# Tuning a nanobody against a DUF7683 protein

The starting design was a 117-residue nanobody set against a DUF7683 domain-containing protein from Pirellulaceae, possibly just one domain of it. All structures and binding outcomes here are computed predictions, not measurements.

Target sequence: MKLERLIRGYDKHTEDVVCEYPLECVPLQEMAAIYPTENDPWMYDCYPINDDSERLLRVHNDFPDLEKDTTDFFIECEASFPVD

Starting nanobody: QVQLVESGGGLVQSGDSLRLSCTASGRIFRIYNMGWYRQAPGKRRELVADIYSGGITNYADSVKGRFTISRDNTKDTVYLQMNSLKPEDTAVYYCNAHHIATGEDYWGKGTQVTVSS

Here is the predicted structure of the unmutated complex.
Amino acid sequence: MKLERLIRGYDKHTEDVVCEYPLECVPLQEMAAIYPTENDPWMYDCYPINDDSERLLRVHNDFPDLEKDTTDFFIECEASFPVD
Amino acid sequence: QVQLVESGGGLVQSGDSLRLSCTASGRIFRIYNMGWYRQAPGKRRELVADIYSGGITNYADSVKGRFTISRDNTKDTVYLQMNSLKPEDTAVYYCNAHHIATGEDYWGKGTQVTVSS
């Protein structure tokens, strides 16, 4: 099982997915200072992006400016099954 | 608010299959972890299967190999395919939507599954 992490943006009005940005690295231990990850230490859930988490993600990743007035952004994790 | 409506329950015989569906409305479906729980008379409600937004699944030991959870984010629907049903599977089956990051937790009203011998 391969895990792919991304930022996914949802239009605040329509709730449709409007953008997806892949993440090379989500620093899980540092994220635990921002989010209550005690019951989800691998961050498999969808976590709403705030200023602190965006700043931390930009240390490790490159992605466009996030238009938070029009869009709700989440850190997400998708599972895939690569060929062994 | 998220509303959850289950369907697909019924009376079947041992060895039969059923497919449960649960349709969500009201909020962004994709961000929720979806699950099926069941409660038989005189027993506590127990997890049957759940599926994370990104597709990671978990199953109770008693249903592994017989039941399959899946989701369709384009239809805001989660499914439970139940194969090789046993009388011990008789219960009310409840759909659950849960978001760990916020603590949100929503439940459907349930659908009855009865398996006769």
């Amino acid at each position: 099982m391969k895990l792919e992490r991304l930022i996914r943006g949802y239009d605040k009005h329509t709730e449709d997915v409007v953008c997806e940005y892949p993440l090379e690295c989500v620093p899980l231990q540092e994220m635990a200072a921002i989010y209550p990850t005690e019951n989800d230490p691998w961050m498999y859930d969808c976590y709403p992006i705030n200023d602190d988490s965006e700043r931390l993600l930009r240390v490790h990743n490159d992605f466009p400016d996030l238009e938070k007035d029009t869009t709700d952004f989440f850190i997400e994790c998708e599972a895939s099954f690569p060929v062994d | 608010q998220v509303q959850l409506v289950e369907s697909g329950g019924g009376l079947v015989q041992s060895g039969d299959s059923l497919r449960l569906s649960c349709t969500a409305s009201g909020r962004i479906f994709r961000i929720y972890n979806m699950g099926w729980y069941r409660q038989a008379p005189g027993k506590r409600r127990e997890l049957v299967a759940d599926i994370y937004s990104g597709g990671i699944t978990n199953y109770a030991d008693s249903v592994k190999g017989r039941f399959t959870i899946s989701r369709d984010n384009t239809k805001d629907t989660v499914y439970l395919q139940m194969n090789s049903l046993k009388p011990e599977d008789t219960a009310v089956y409840y759909c659950n939507a849960h978001h760990i990051a916020t603590g949100e937790d929503y439940w459907g009203k349930g659908t009855q599954v009865t398996v006769s011998s």

Numbering runs sequentially along each chain, without an antibody scheme. In CDR1, Ile28, Arg30 and Ile31 gathered around the target's Tyr10, and Asn33 hydrogen-bonded to its Asp45. In CDR2, Tyr52 and Ile56 rested on the target's Tyr44, while Gly54 made a backbone hydrogen bond with its Ala79. CDR3 residues His99, Ile100 and Ala101 lay along the target loop spanning Asp40 to Tyr47.

## Trial 1: R27K, R30Q and H99L

Predicted affinity rose. Arg30 had sat near the target's Arg8, and neutral Gln30 removed that like-charge pairing while staying on Tyr10. Leu99 traded histidine's hydrogen bond to the backbone of target Cys46 for packing against that residue, and Lys27 remained peripheral. The binder's Ala101 gained contact with Pro48, though it and Asn33 lost hydrogen bonds to Asp45.

Less repulsion and more nonpolar contact may both have helped. This became the best design so far.

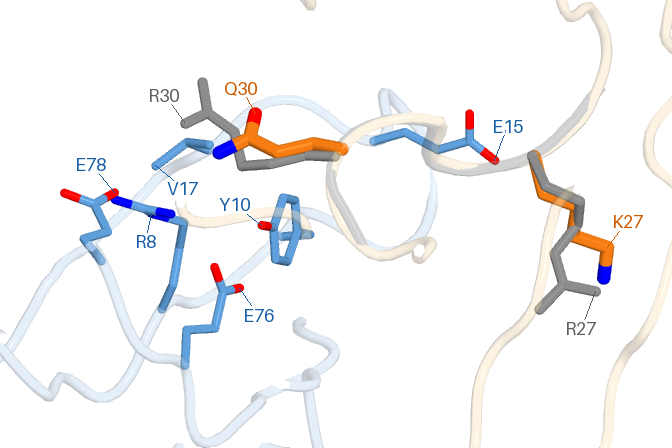
R30Q and R27K near target Arg8, Tyr10 and Glu15, with old side chains gray, new ones orange and target residues blue. The close-ups each come from a single predicted structure, whose polar contacts are dashed; a bond that most other predictions lack is treated as absent in the text.

## Trial 2: I28V and G54R

Predicted affinity fell sharply, and the model found no convincing placement. Valine shortened a side chain that had covered the target's Tyr10 and Glu15. Arginine added bulk where Gly54 had met the backbone of target Ala79, possibly obstructing that close approach.

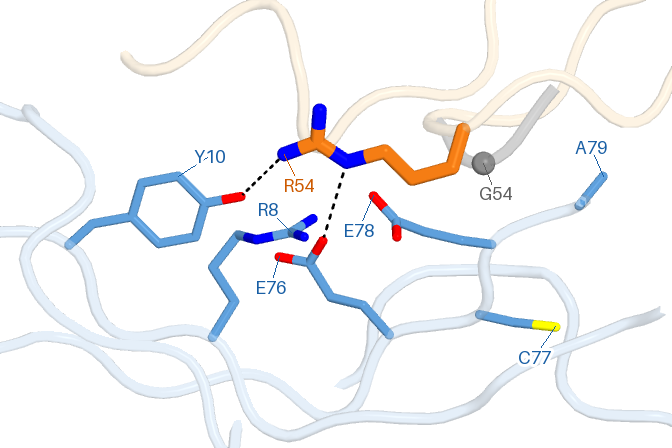
G54R beside target Glu78 and Ala79.

## Trial 3: Q30R and I31R

This pair gave much lower predicted affinity. Arg31 still touched the target's Tyr10, Cys46 and Phe74, but brought charge into a largely nonpolar patch, while Arg30 again approached the target's Arg8. The hydrogen bonds lost from Asp45 in trial 1 returned, evidently without compensating.

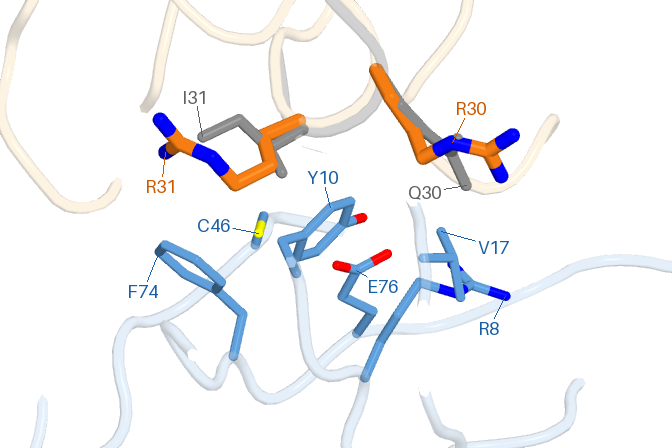
I31R and Q30R near target Arg8, Tyr10 and Phe74.

## Trial 4: I31L, Y52S and A101P

Predicted affinity dropped steeply, leaving no reliable pose. Serine removed the ring that had rested on the target's Tyr44 and Asp45, leucine reshaped the side chain facing its Phe74, and proline constrained CDR3 beside its Tyr47. Any of these could have spoiled the fit.

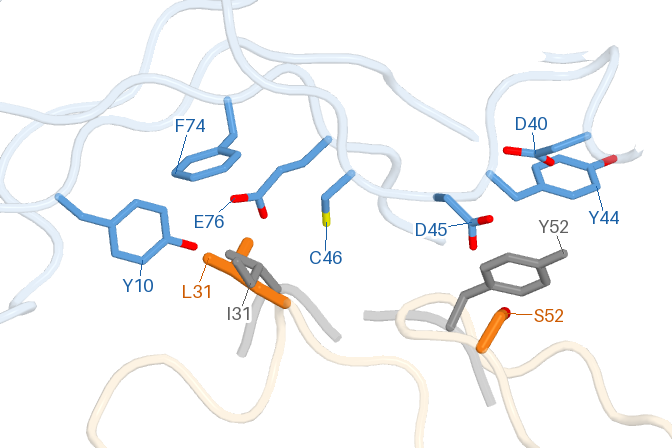
I31L and Y52S near target Tyr44, Asp45 and Phe74.

## Trial 5: Q30L and I100R

Predicted affinity was essentially unchanged. Leu30 touched the target's Arg8 as well as Tyr10. Arg100 preserved isoleucine's contacts with target Asp40 and Asp45, including the backbone hydrogen bond, and added a salt bridge to Asp45. The cost of stripping water from the charges may have offset that attraction. Neither substitution was kept.

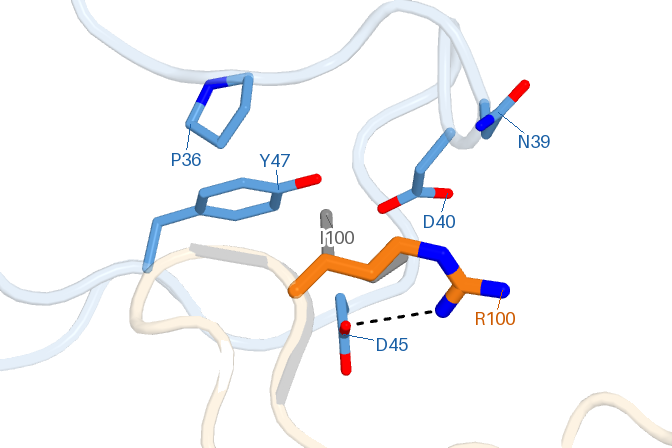
I100R near target Asp40 and Asp45.

## Trial 6: Y52K and L99D

The result was far lower predicted affinity and no trustworthy pose. Lysine replaced the aromatic surface against the target's Tyr44. Aspartate put a negative charge where Leu99 had touched target Cys46, plausibly a poor match beside an acidic loop.

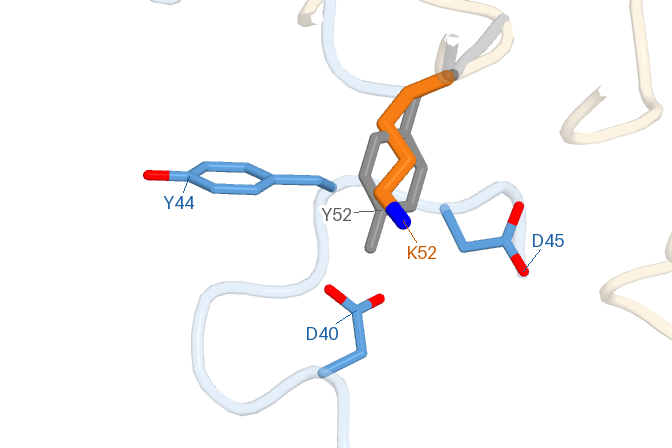
Y52K near target Tyr44 and Asp45, with the variant laid onto the earlier design's pose.

## Trial 7: G26Y, I28F and S53G

Predicted affinity went down. Phe28 kept isoleucine's contacts with the target's Tyr10 and Glu15, and the binder's Gln30 gained a hydrogen bond to Tyr10. Tyr26 and Gly53 made no consistent contact, but their predecessors had only grazed the target, so the contacts do little to explain the decline.

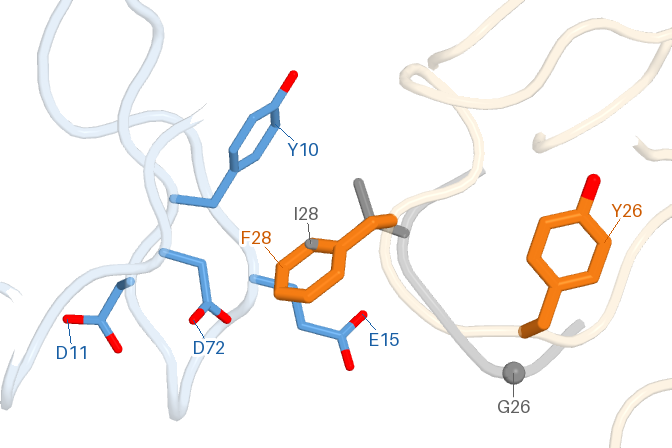
I28F and G26Y near target Tyr10 and Glu15.

## Trial 8: Y52R, I56V and L99I

A large loss of predicted affinity followed, with no dependable placement. The binder gave up its Tyr52 ring and shortened Ile56, both of which had touched the target's Tyr44. Isoleucine at 99, branching closer to the backbone than leucine, may also have fitted poorly against target Cys46.

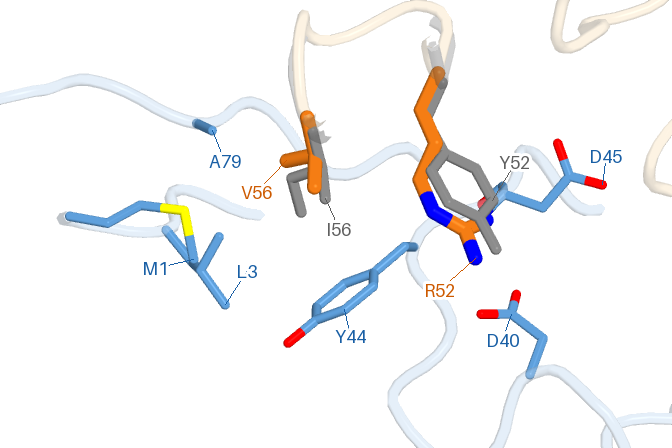
I56V and Y52R near target Leu3, Tyr44 and Ala79, overlaid on the earlier design's pose.

## Trial 9: K27Y, N33E and L99F

Predicted affinity was much lower. Tyr27 gained a hydrogen bond to the target's Asp72, but Glu33 placed a negative charge near its Asp45, a likely source of repulsion. Phe99 touched target Pro48 and Phe74 instead of Cys46, and the binder's Ile100 lost its backbone hydrogen bond to Asp45.

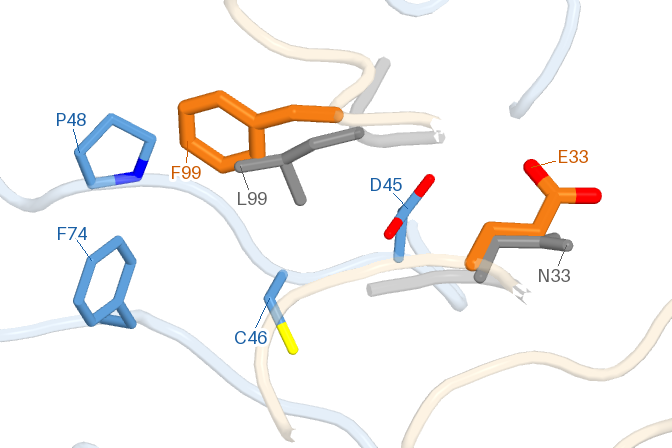
L99F and N33E near target Asp45, Pro48 and Phe74.

## Trial 10: I28M, N33M and A101L

Together these cut predicted affinity substantially. Met28 reached the target's Phe74, while Met33 only brushed Asp45. Leu101 kept alanine's contact with target Pro48 but lost Tyr47. The binder's Leu99 also left Cys46 and Ile100 lost its hydrogen bond to Asp45, suggesting that CDR3 had been displaced.

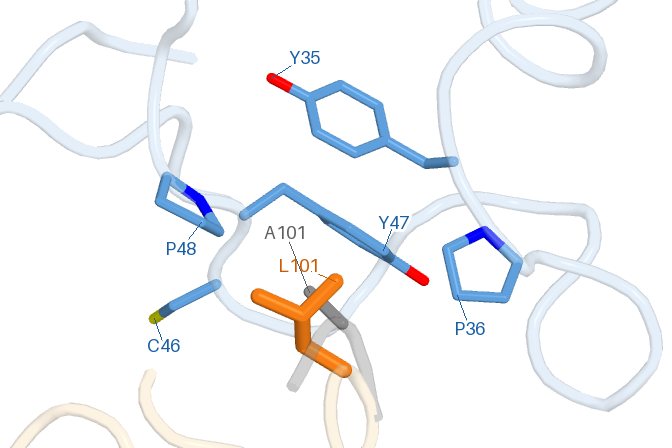
A101L near target Tyr47 and Pro48.

## Trial 11: K27Y and N33Y

Predicted affinity fell a long way, and the pose became uncertain. Lys27 and Asn33 had only skimmed the target's Glu15 and Asp45, so lost contacts offer little explanation. A rigid ring at 33 may have crowded its neighbors.

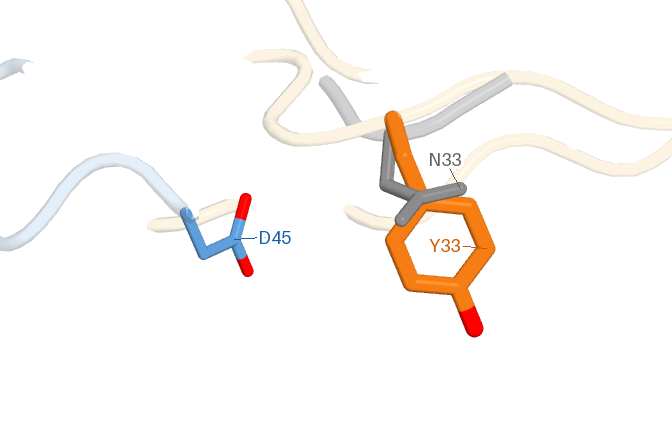
N33Y near target Asp45, superimposed on the earlier design's pose.

## Trial 12: Q30R, I31R and L99Q

This combination lowered predicted affinity greatly. As in trial 3, Arg30 approached the target's Arg8 and Arg31 occupied the patch around its Phe74, both plausible liabilities. Polar Gln99 gave up leucine's packing on target Cys46 and made only glancing contact with Asp45.

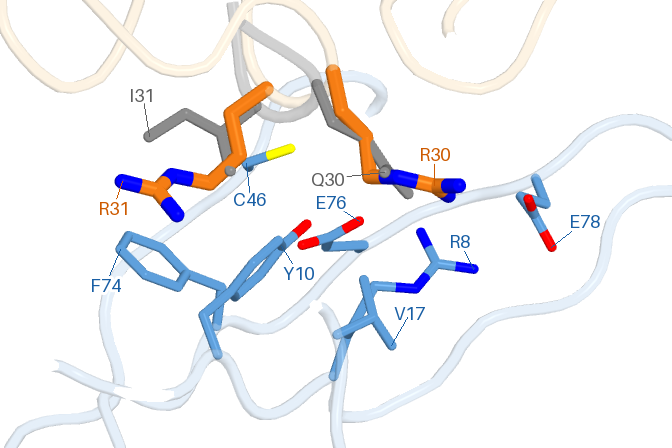
I31R and Q30R beside target Arg8, Tyr10 and Cys46.

## Trial 13: Y52D and A101L

Predicted affinity plunged, and no credible pose emerged. Aspartate replaced the ring beside the target's Asp45 with a like charge. Leucine enlarged the residue against target Tyr47 and Pro48, where space may be limited.

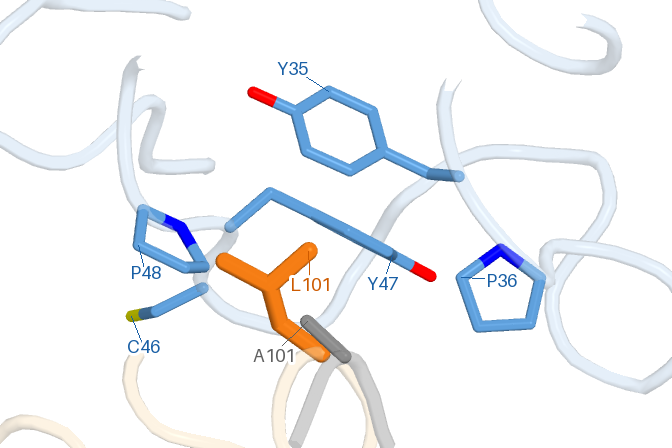
A101L near target Tyr47 and Pro48, shown on the earlier design's pose.

## Trial 14: Y52K and A101V

The variant had far lower predicted affinity. Lys52 formed a salt bridge with the target's Asp45 but lost tyrosine's packing on Tyr44. Val101 kept target Tyr47 and Pro48 and added Pro36. The new contacts may not have repaid the missing ring, though valine's bulk could also have mattered.

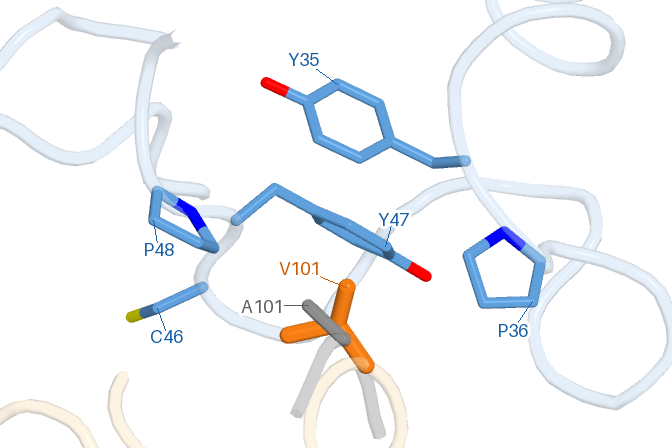
A101V near target Pro36, Tyr47 and Pro48.

## Trial 15: K27I and N33R

Predicted affinity increased. Like the residues they replaced, Ile27 and Arg33 only grazed the target's Glu15 and Asp45, respectively, and the binder's Ile56 lost contact with Leu3. The contacts do not explain the gain, although a positive charge near the acidic loop may have helped from a distance. This became the best design so far.

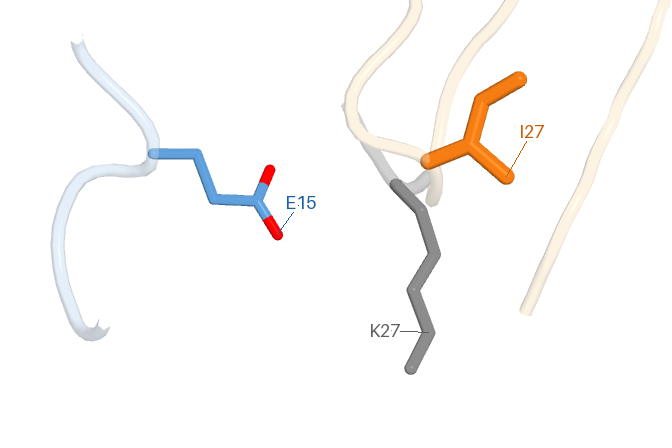
K27I near target Glu15.

## Trial 16: Q30D, G54K and L99N

Predicted affinity was far lower, with no well-supported pose. Aspartate introduced charge against the target's Tyr10, lysine added bulk at the backbone contact with its Ala79, and asparagine replaced the nonpolar side chain on its Cys46. Their separate effects could not be distinguished.

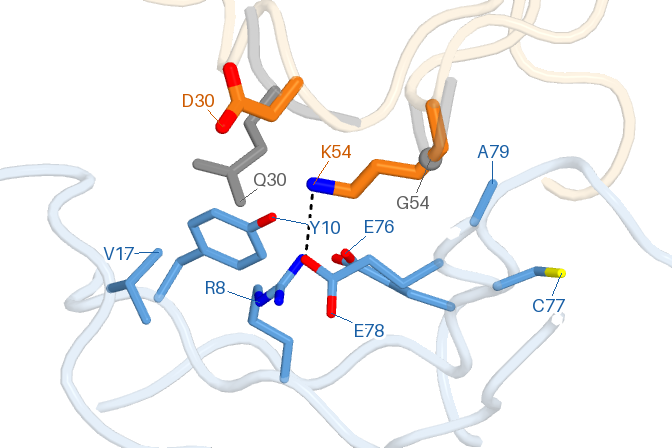
G54K and Q30D near target Arg8, Tyr10 and Ala79.

## Trial 17: I31M, S53T and L99V

These substitutions brought a steep fall in predicted affinity, and the model could not place the binder reliably. Met31 and Val99 stayed nonpolar but changed the shapes facing the target's Cys46, while Thr53 added a methyl group nearby. The losses suggest that shape matters here as well as hydrophobicity.

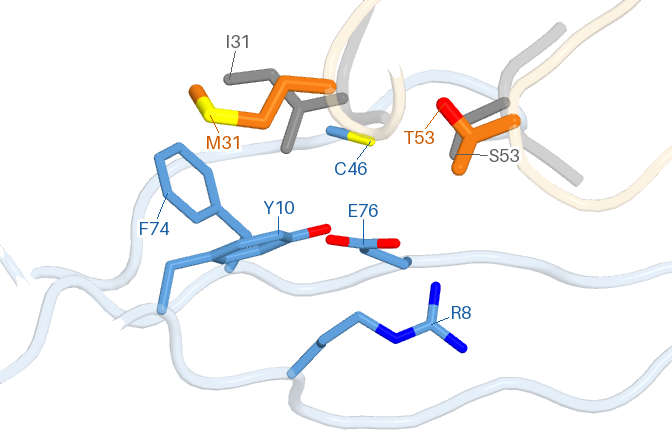
I31M and S53T near target Cys46, Phe74 and Glu76.

## The resulting design

The best design overall came from trial 15 and carried R27I, R30Q, N33R and H99L relative to the start. Its predicted affinity was much higher than the starting design's, and its interface was modelled with confidence.

Final nanobody: QVQLVESGGGLVQSGDSLRLSCTASGIIFQIYRMGWYRQAPGKRRELVADIYSGGITNYADSVKGRFTISRDNTKDTVYLQMNSLKPEDTAVYYCNAHLIATGEDYWGKGTQVTVSS

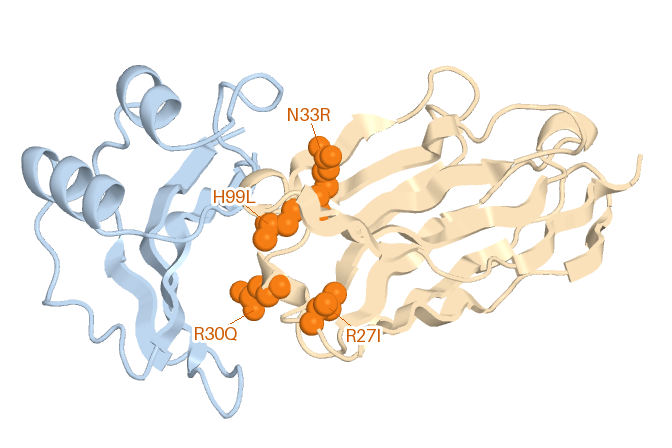
The whole final complex, with the target pale blue, the binder pale orange and side chains that differ from the start as orange spheres.

## What this target wants from a binder

Every trial combined substitutions, so preferences at individual positions remain inferences. The predictions favor nonpolar cover for the target's Tyr10, Cys46 and Phe74, supplied by the binder's Ile28, Ile31 and Leu99, with a neutral residue at 30 beside the target's Arg8.

In CDR2, they favor aromatic Tyr52 and nonpolar Ile56 against the target's Tyr44, and glycine at 54 for the backbone contact with its Ala79. In CDR3, they favor a residue at 100 that keeps its backbone hydrogen bond to target Asp45, as isoleucine and arginine could, and a small alanine at 101 against target Tyr47 and Pro48. Ile27 and Arg33 were favored as a pair at the margins.

The predictions argue against positive charge at binder positions 30 and 31, negative charge near the target's Asp45, and extra bulk at binder positions 54 and 101. Even conservative swaps at 31 and 99 appeared only in variants with much lower predicted affinity, and neither new salt bridge to Asp45 came with a predicted gain.